# Reading an Acidic, Arginine-Bearing Helical Face: An Antibody Fv Against a Response Regulator

Target Arg23 is the most distinctive residue of this site. It is a positively charged side chain on a helix, and both antibody chains reach it. The target is a response regulator from Nocardioides, a member of a family of bacterial signalling proteins, and the sequence shown may be only one domain of it.

Target sequence: MTRILVTDDDDDIREFVSFVLARAGHDVSTARDGAEAIAFLTAEHFDLLVVDQHMPHATGAEVLLALRQRDPRTKALLMSGDHDMQSDAEVAEVQPHFLRKPFNLTSLMAAVNALVGDDTVPSSVVPA

Around Arg23 the surface changes character. Phe16, Phe19, Ala22, Leu105 and Met109 offer greasy patches, while Asp11, Asp12 and Glu15 form an acidic stretch. The binder is an antibody Fv, a heavy-chain and a light-chain variable domain, with residues numbered sequentially along each chain.

Starting design: VH: QVQLVQSGAEVAKPGTSVKLSCKASGYTFKLLIIQWVKQRPGQGLEWIGTIYSSIDETGYAQKFQGKATLTADKSSKTVYMHLSSLASEDSAVYYCARFIFKDRHLYAYWGQGTSVTVSS VL: DIVMTQSHLSMSTSLGDPVSITCKASQDVGFDLAWYQQKPGQSPRRLIYSASRRAIGVPDRFTGSGAGTDFTFTISSVQAEDLAVYYCQQEYLNSYTFGGGTKLEIK

Here is the predicted structure of the unmutated complex.
């Protein structure tokens, strides 16, 4: 069982991701924006942060920068449809793992399992 | 309180089609995670398909590929199942079930079932 | 499709005795497994999700265990209202196949 924080301001995507990860047996907390996410990361340890890049109050990159200062053991998965974010100085500095939008069940779980995997099953279905 | 209300009983002729509905109420969430399940009289539960409305993903059991089609209308919180080319083996009760993650718990809510009878 | 196998179509037990029902998946489904109870004329009721988590309102006598391909559902002390058919259902990704069901009968 891994401790996961899911952050997205889109209610439907946040619920979908949280549902799938909770069903898989993970311990899931949710945040509606970057400010809530930073508050969670300040208060407790997480094994994985799943965070959307484009959110009010703080971007995914800003959340990742805050995390990097507190707990380098926490893995991070950035949900983004914009690959020019890899040339963004803030994003490049934190070197996150990416999940490209749009994504499906298979690509979501493959990305999460590659980062936190409770078993040793290799992630052969890498999201495009 | 979450409730699922399914459309009324259907009687149809072989070779025709029917469209069943499953409407959610009681929550403000727009997300519809709905599975459909078939049960013939005296028999077990058969999974037909599941729709994840937020990502427009639908999965079907192999047996129901081409037989069943799931669609969602998020504004009315309704999911539809279209059954085509009806035959006697399609006579059954059809259930829908809605899944929700809330307050760190998973919930499943089942509709009352819709009876479909295919007769000549 | 992932095939779920419940080896017993029916099981007989006495009131107050424990009973265990097994379910085997044709491939690794991790913890994506639920257990359902269905009484005659009723919709199914989910008792267990994520292999071992009890749904809210489900009595403590109902438990689930296992991971991967082998799963067990246990009633620690069978009561009269537990007379039903029990199904496992895998929920791996977008697939939700059921086992064939096990009818619990009281001697």
């Amino acid at each position: 069982m891994t401790r996961i924080l899911v952050t997205d301001d889109d209610d439907d995507i946040r619920e979908f991701v949280s549902f799938v990860l909770a069903r898989a047996g993970h311990d899931v907390s949710t945040a509606r924006d970057g400010a809530e996410a930073i508050a969670f990361l300040t208060a407790e340890h997480f094994d994985l942060l799943v965070v959307d890049q484009h959110m009010p109050h703080a971007t995914g990159a800003e959340v990742l920068l805050a995390l990097r200062q507190r707990d380098p053991r926490t893995k991070a998965l950035l949900m983004s449809g914009d690959h020019d974010m890899q040339s963004d100085a803030e994003v490049a500095e934190v070197q996150p793992h990416f999940l490209r939008k749009p994504f499906n069940l298979t690509s979501l779980m493959a990305a999460v399992n590659a980062l936190v995997g409770d078993d040793t099953v290799p992630s052969s279905v890498v999201p495009a | 309180q979450v409730q699922l209300v399914q459309s009324g009983a259907e009687v149809a002729k072989p070779g025709t089609s029917v469209k069943l509905s499953c409407k959610a109420s009681g929550y403000t969430f727009k997300l519809l995670i709905i599975q459909w399940v078939k049960q013939r009289p005296g028999q077990g539960l058969e999974w037909i398909g599941t729709i994840y409305s937020s990502i427009d993903e639908t999965g079907y059991a192999q047996k129901f590929q081409g037989k069943a089609t799931l669609t969602a209308d998020k504004s009315s919180k309704t999911v539809y199942m279209h059954l085509s080319s009806l035959a006697s083996e399609d006579s059954a009760v059809y259930y829908c079930a809605r899944f929700i993650f809330k307050d760190r718990h998973l919930y499943a809510y089942w509709g009352q079932g819709t009876s479909v009878t295919v007769s000549s | 499709d992932i095939v779920m196998t419940q080896s017993h179509l029916s099981m007989s037990t006495s009131l107050g005795d424990p009973v265990s029902i097994t379910c085997k998946a044709s491939q690794d489904v991790g913890f994506d497994l639920a257990w359902y109870q269905q009484k005659p004329g009723q919709s199914p009721r989910r008792l267990i999700y994520s292999a071992s988590r009890r749904a809210i309102g489900v009595p403590d006598r109902f438990t689930g265990s296992g991971a991967g391909t082998d799963f067990t559902f246990t009633i620690s002390s069978v009561q009269a209202e537990d007379l039903a058919v029990y199904y496992c259902q895998q929920e791996y990704l977008n697939s939700y196949t059921f086992g064939g069901g096990t009818k619990l009968e009281i001697k």

In the starting design, heavy-chain Phe99, Phe101 and Leu106 cover target Phe19, and heavy-chain Arg104 pairs its charge with target Asp27. Light-chain Asp32 forms a salt bridge with Arg23. Heavy-chain Lys30, Leu31 and Ser54 lie over the acidic stretch. Structures and outcomes alike are computed: a model scores predicted interfaces, and nothing here is measured. Each mutant is compared with the incumbent, the best design so far.

## 1. Light-chain Glu91 to Gln

Light-chain Glu91 sits in CDR-L3, where its backbone hydrogen-bonds to target Arg23 and the residue rests against the same arginine. The replacement with glutamine keeps a similar size but removes the negative charge. The mutant is expected to be a stronger binder, and it becomes the incumbent. Gln91 repeats the contacts of Glu91, so the contacts do not explain the gain. Losing a negative charge beside a positive arginine might even have been expected to hurt.

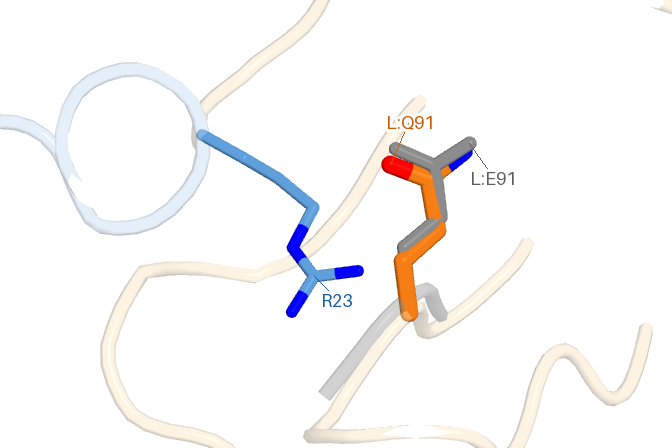
Light-chain Glu91 to Gln beside target Arg23, with the old side chain in gray, the new one in orange and the target residue in blue. Here and below, any dashes link polar atoms that lie close in one sampled model; a bond that most other predictions lack is treated as absent in the text.

## 2. Heavy-chain Tyr52 to Phe

In CDR-H2, heavy-chain Tyr52 lies against target Phe16, Phe19 and Leu105 and hydrogen-bonds to Arg23. The replacement with phenylalanine removes only the hydroxyl group. Computed binding stays about level, and the incumbent is retained. Phe52 still covers Phe16 and Leu105, but the hydrogen bond and the Phe19 contact are gone. The aromatic ring probably supplies most of what this position offers.

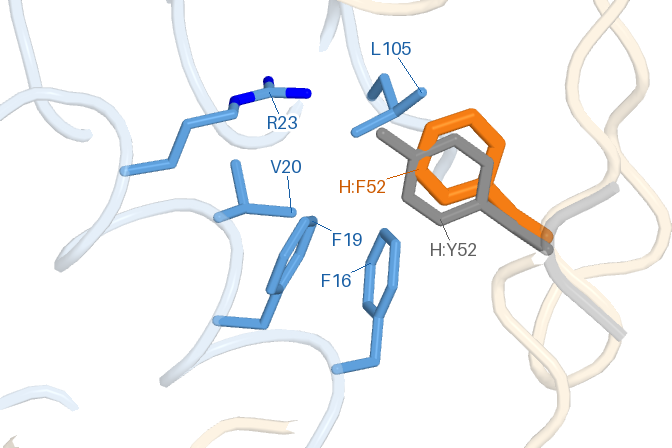
Heavy-chain Tyr52 to Phe near target Phe16, Phe19, Val20, Arg23 and Leu105.

## 3. Heavy-chain Phe101 to Ile with light-chain Ser50 to Arg

This mutant carries two replacements. Heavy-chain Phe101, in CDR-H3, fills a patch made by target Ser18, Phe19, Ala22 and Val28. Light-chain Ser50, in CDR-L2, uses its side chain to hydrogen-bond to the backbone of Ala22 and Arg23. The pair is strongly disfavored by the calculation, and the incumbent stands. Neither new residue is placed reliably, so there are no new contacts to interpret. Arginine does bring a positive charge towards target Arg23, which may contribute, but the two replacements cannot be separated here.

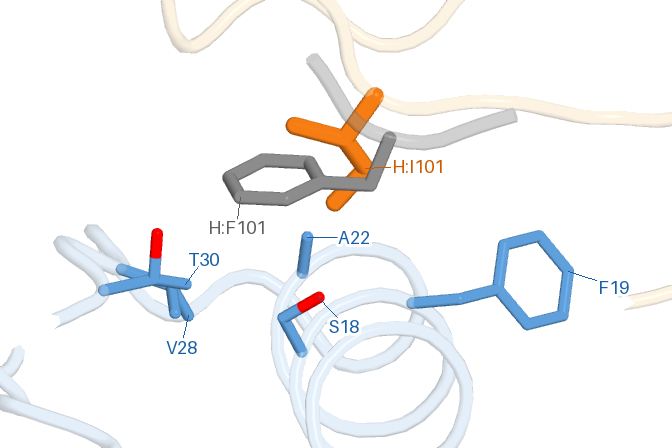
Heavy-chain Phe101 to Ile near target Ser18, Phe19, Ala22, Val28 and Thr30.

## 4. Light-chain Asp32 to Ala

Light-chain Asp32, in CDR-L1, forms a salt bridge with target Arg23, and its side chain hydrogen-bonds to the backbone of Ala24. Alanine can do neither. The mutant is a poorer predicted binder, and the incumbent remains. Ala32 keeps only a marginal contact with Arg23, although heavy-chain Phe101 gains one with target Thr30. The likely reason is the loss of a negative charge opposite a positive one.

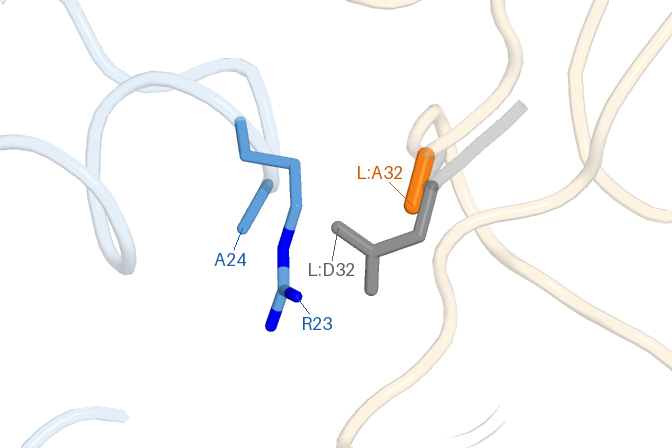
Light-chain Asp32 to Ala near target Arg23 and Ala24.

## 5. Heavy-chain Ser54 to Gly

Heavy-chain Ser54 is a small CDR-H2 residue resting against target Asp12. Glycine takes away its side chain altogether. Computed binding goes down, and the replacement is not carried forward. Gly54 makes no lasting contact with the target. Even a small side chain seems to be useful here, presumably because it fills space beside Asp12.

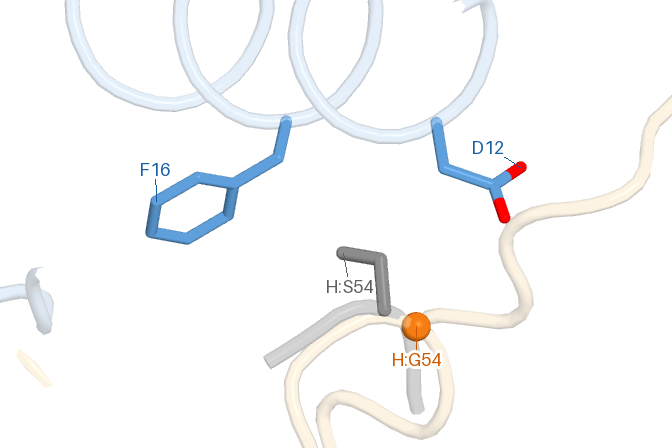
Heavy-chain Ser54 to Gly near target Asp12 and Phe16.

## 6. Light-chain Phe31 to Tyr with light-chain Leu93 to Phe

Both replacements lie in the light chain. Phe31, in CDR-L1, touches target Thr120. Leu93, in CDR-L3, hydrogen-bonds to Arg23 through its backbone and covers Leu105 and Met109. The double mutant is expected to be a much weaker binder, and the incumbent is unchanged. Tyr31 makes only faint contact with Arg23 and Ala24. Phe93 keeps the backbone hydrogen bond and the Met109 contact but loses Leu105. Phenylalanine's bulk may fit poorly at position 93, though this mutant alone cannot say which replacement does the damage.

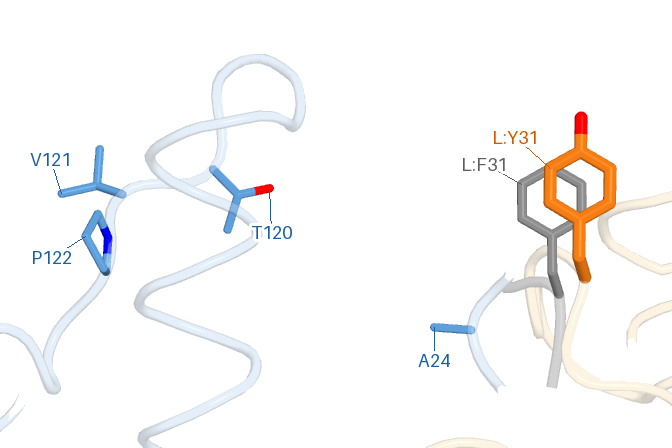
Light-chain Phe31 to Tyr near target Ala24, Thr120, Val121 and Pro122.

## 7. Light-chain Leu93 to Tyr

Here light-chain Leu93 changes alone. In the incumbent it joins its backbone hydrogen bond to Arg23 with greasy contacts to target Leu105 and Met109. Tyrosine is larger, aromatic and partly polar. The mutant is strongly disfavored by the calculation, so leucine stays. Yet Tyr93 keeps the hydrogen bond and both greasy contacts, and adds Thr106. The contact list therefore does not account for the drop; strain from the extra bulk is one possibility.

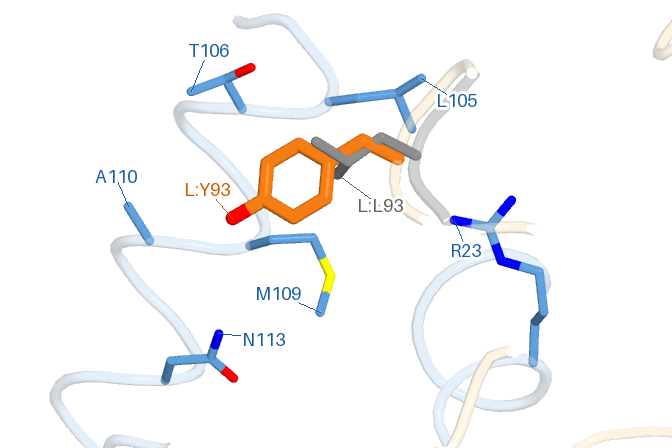
Light-chain Leu93 to Tyr near target Arg23, Leu105, Thr106, Met109, Ala110 and Asn113.

## 8. Heavy-chain Leu106 to Tyr

Heavy-chain Leu106, in CDR-H3, nestles against target Phe19, Ala22 and Arg23. The replacement again exchanges a compact aliphatic side chain for a large aromatic one. Computed binding falls a long way, and the incumbent holds. Tyr106 still meets Phe19 and Arg23 but no longer touches Ala22. The larger ring probably suits this spot less well than leucine does.

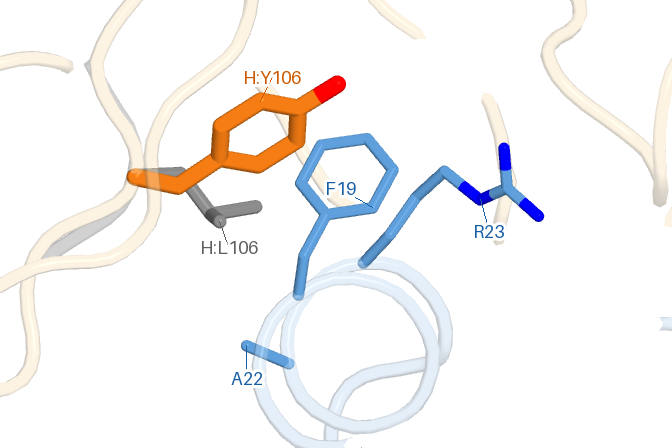
Heavy-chain Leu106 to Tyr near target Phe19, Ala22 and Arg23.

## 9. Heavy-chain Leu31 to Asn

Heavy-chain Leu31, in CDR-H1, lies against target Glu15 and Phe16. Asparagine is a little smaller, and polar. The mutant is a better predicted binder and becomes the incumbent. Asn31 touches Asp12, hydrogen-bonds to it through its backbone, and hydrogen-bonds to Glu15. Nearby, heavy-chain Phe29 now reaches Asp11 and Glu15, and the backbone of heavy-chain Lys30 hydrogen-bonds to Asp12, while Ser54 loses its firm contact there. A polar side chain probably suits this acidic stretch better than a greasy one.

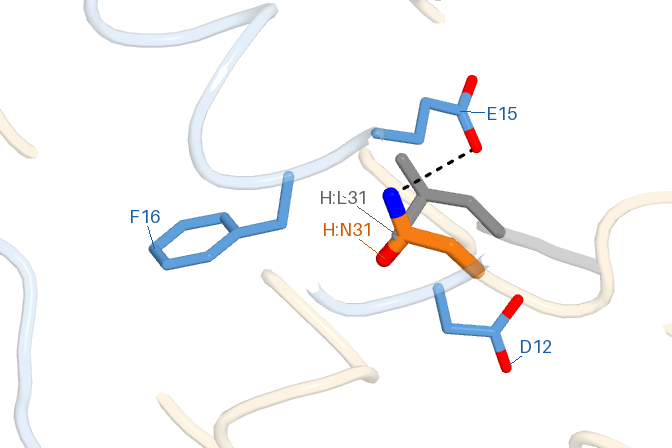
Heavy-chain Leu31 to Asn near target Asp12, Glu15 and Phe16.

## 10. Heavy-chain Phe29 to Asn with heavy-chain Ser54 to Ala

Two heavy-chain replacements arrive together. Phe29, in CDR-H1, lies against target Asp11 and Glu15, while Ser54 now has only slight contact with Asp12, Ile13 and Phe16. The double mutant is favored by the calculation, and both replacements enter the incumbent. The Asn29 side chain hydrogen-bonds to the backbone of Asp11 and also to Glu15, and Ala54 rests against Asp12 and Phe16. Polarity at 29 and a small greasy group at 54 both look compatible with their surroundings, but the gain cannot be divided between them.

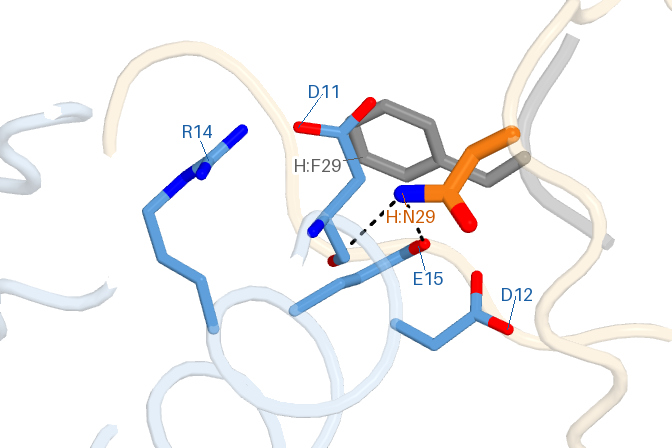
Heavy-chain Phe29 to Asn near target Asp11, Asp12, Arg14 and Glu15.

## 11. Light-chain Ser50 to Ala

Light-chain Ser50 hydrogen-bonds through its side chain to the backbone of target Ala22 and Arg23. Alanine is of similar size but cannot form those bonds. Computed binding is essentially unchanged, and serine remains in the incumbent. Ala50 only grazes Ala22, Arg23 and Gly25, while light-chain Asp32 gains contact with Ala24. The serine hydrogen bonds apparently count for little in the prediction.

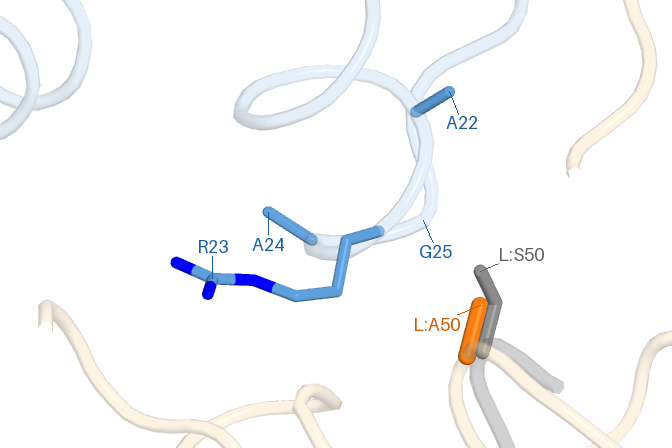
Light-chain Ser50 to Ala near target Ala22, Arg23, Ala24 and Gly25.

## 12. Light-chain Asp32 to Glu

Light-chain Asp32 returns to the test, still joined to target Arg23 by a salt bridge and to the backbone of Ala24 by a hydrogen bond. Glutamate keeps the negative charge on a longer side chain. The mutant is expected to bind about as well as the incumbent, which is left as it was. Glu32 retains the salt bridge and touches Arg23 and Ala24, but the hydrogen bond disappears. Together with the alanine mutant, this suggests that the charge matters more than the exact length.

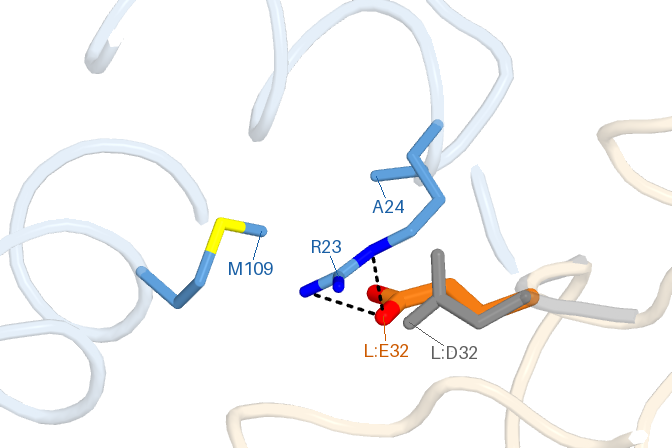
Light-chain Asp32 to Glu near target Arg23, Ala24 and Met109.

## 13. Heavy-chain Asn29 to Gly

Heavy-chain Asn29 hydrogen-bonds to the backbone of target Asp11 and to Glu15. Glycine removes the side chain that makes both bonds. The calculation sees no real difference, and asparagine stays in the incumbent. Gly29 has only a trace of contact with Glu15, and heavy-chain Phe101 loses a backbone hydrogen bond to Glu15 and its contact with Thr30. The Asn29 hydrogen bonds, attractive as they look, seem to add little to the predicted binding.

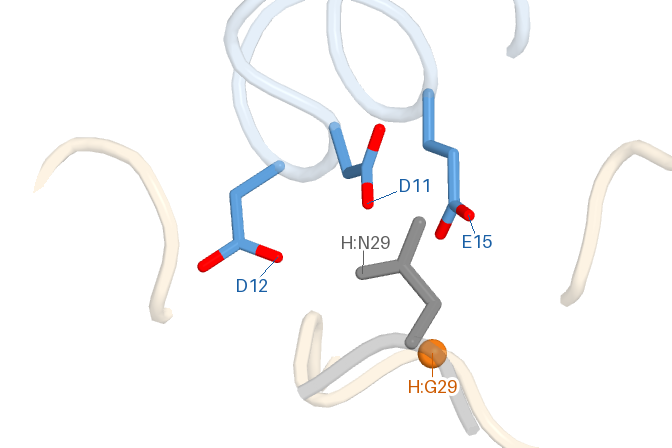
Heavy-chain Asn29 to Gly near target Asp11, Asp12 and Glu15.

## 14. Heavy-chain Ile55 to Phe with heavy-chain Glu57 to Ala

Both replacements fall in CDR-H2. Heavy-chain Ile55 lies against target Phe16 and Asn104. Heavy-chain Glu57 touches Leu105, and its side chain hydrogen-bonds to that residue's backbone. The double mutant is a much poorer predicted binder, and the incumbent survives. Phe55 meets Ile13 and Phe16 but leaves Asn104, and Ala57 has no lasting contact. Contacts made by heavy-chain Asn31, Ala54 and Phe101 also thin out. Losing the polar side chain at 57 may be part of the cause, but the two replacements are not separated.

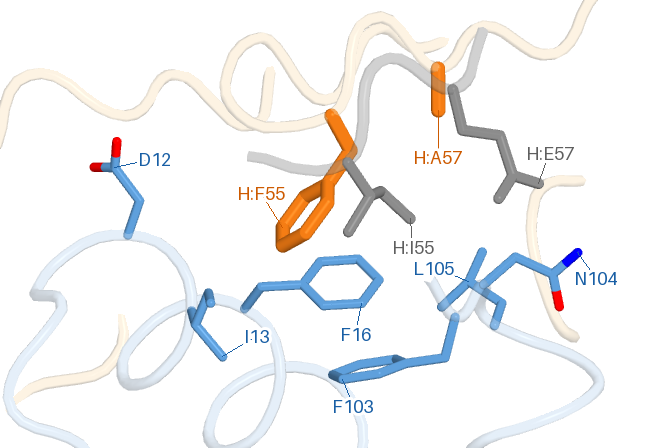
Heavy-chain Ile55 to Phe and Glu57 to Ala near target Asp12, Ile13, Phe16, Phe103, Asn104 and Leu105.

## 15. Heavy-chain Tyr27 to Trp with heavy-chain Ile100 to Leu

Heavy-chain Tyr27, in CDR-H1, and Ile100, in CDR-H3, each have only slight contact with target Glu15. Both replacements are conservative, one aromatic for another and one aliphatic for another. Computed binding barely moves, and the incumbent is kept. Trp27 finds no steady contact, Leu100 only brushes Phe19, and heavy-chain Phe101 loses its contacts with Glu15 and Thr30. Similar side chains at the edge of an interface probably change little.

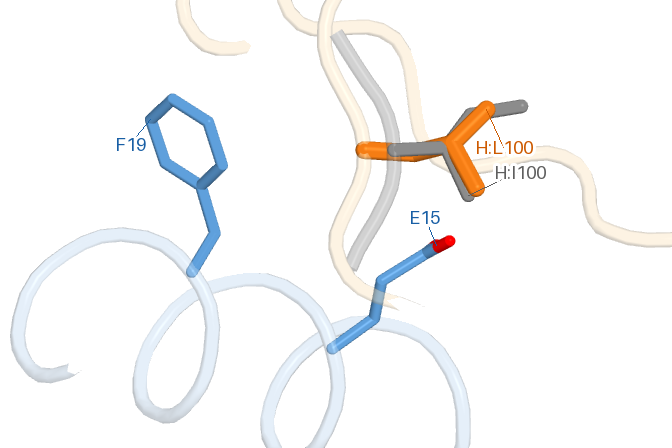
Heavy-chain Ile100 to Leu near target Glu15 and Phe19.

## The final design

The best design is the mutant from section 10. It differs from the start by light-chain Glu91 to Gln and heavy-chain Leu31 to Asn, Phe29 to Asn and Ser54 to Ala, and it is expected to be a much stronger binder than the start.

Final design: VH: QVQLVQSGAEVAKPGTSVKLSCKASGYTNKNLIIQWVKQRPGQGLEWIGTIYSAIDETGYAQKFQGKATLTADKSSKTVYMHLSSLASEDSAVYYCARFIFKDRHLYAYWGQGTSVTVSS VL: DIVMTQSHLSMSTSLGDPVSITCKASQDVGFDLAWYQQKPGQSPRRLIYSASRRAIGVPDRFTGSGAGTDFTFTISSVQAEDLAVYYCQQQYLNSYTFGGGTKLEIK

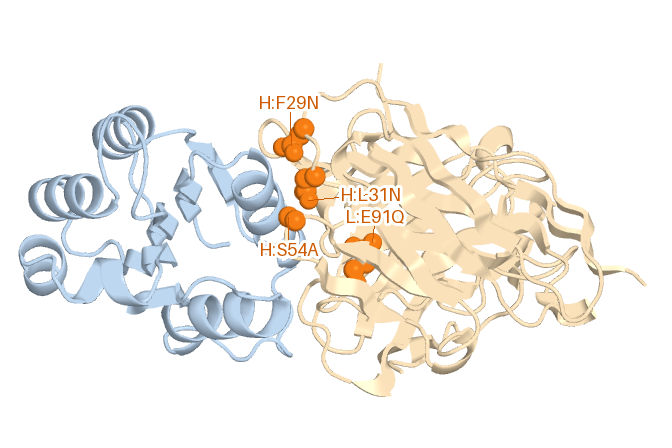
The whole final complex, with the target in pale blue, the binder in pale orange and the side chains that differ from the start as orange spheres.

## What this target wants from a binder

The predictions favor a negative charge at light-chain 32, facing target Arg23: aspartate and glutamate do equally well, and alanine does worse. Beside it, light-chain 91 is better as neutral glutamine than as glutamate, for reasons the contacts leave open.

The greasy patches call for fitted side chains, not simply larger ones. Leucine is favored over tyrosine at light-chain 93 and heavy-chain 106, and an aromatic ring serves at heavy-chain 52 with or without its hydroxyl. Heavy-chain Phe101, Ile55 and Glu57 are best kept, though each was changed only alongside another residue, so their separate worth is uncertain.

Over the acidic stretch, asparagine is favored over leucine at heavy-chain 31. Heavy-chain 29 accepts asparagine or glycine alike. Heavy-chain 54 wants a small side chain rather than none; alanine is promising, but was tested only in a pair. Light-chain 50 tolerates serine or alanine, while arginine there remains suspect but unproven.

The predictions advise against removing the charge opposite Arg23, putting tyrosine where leucine fits, or counting hydrogen bonds as if each were worth the same.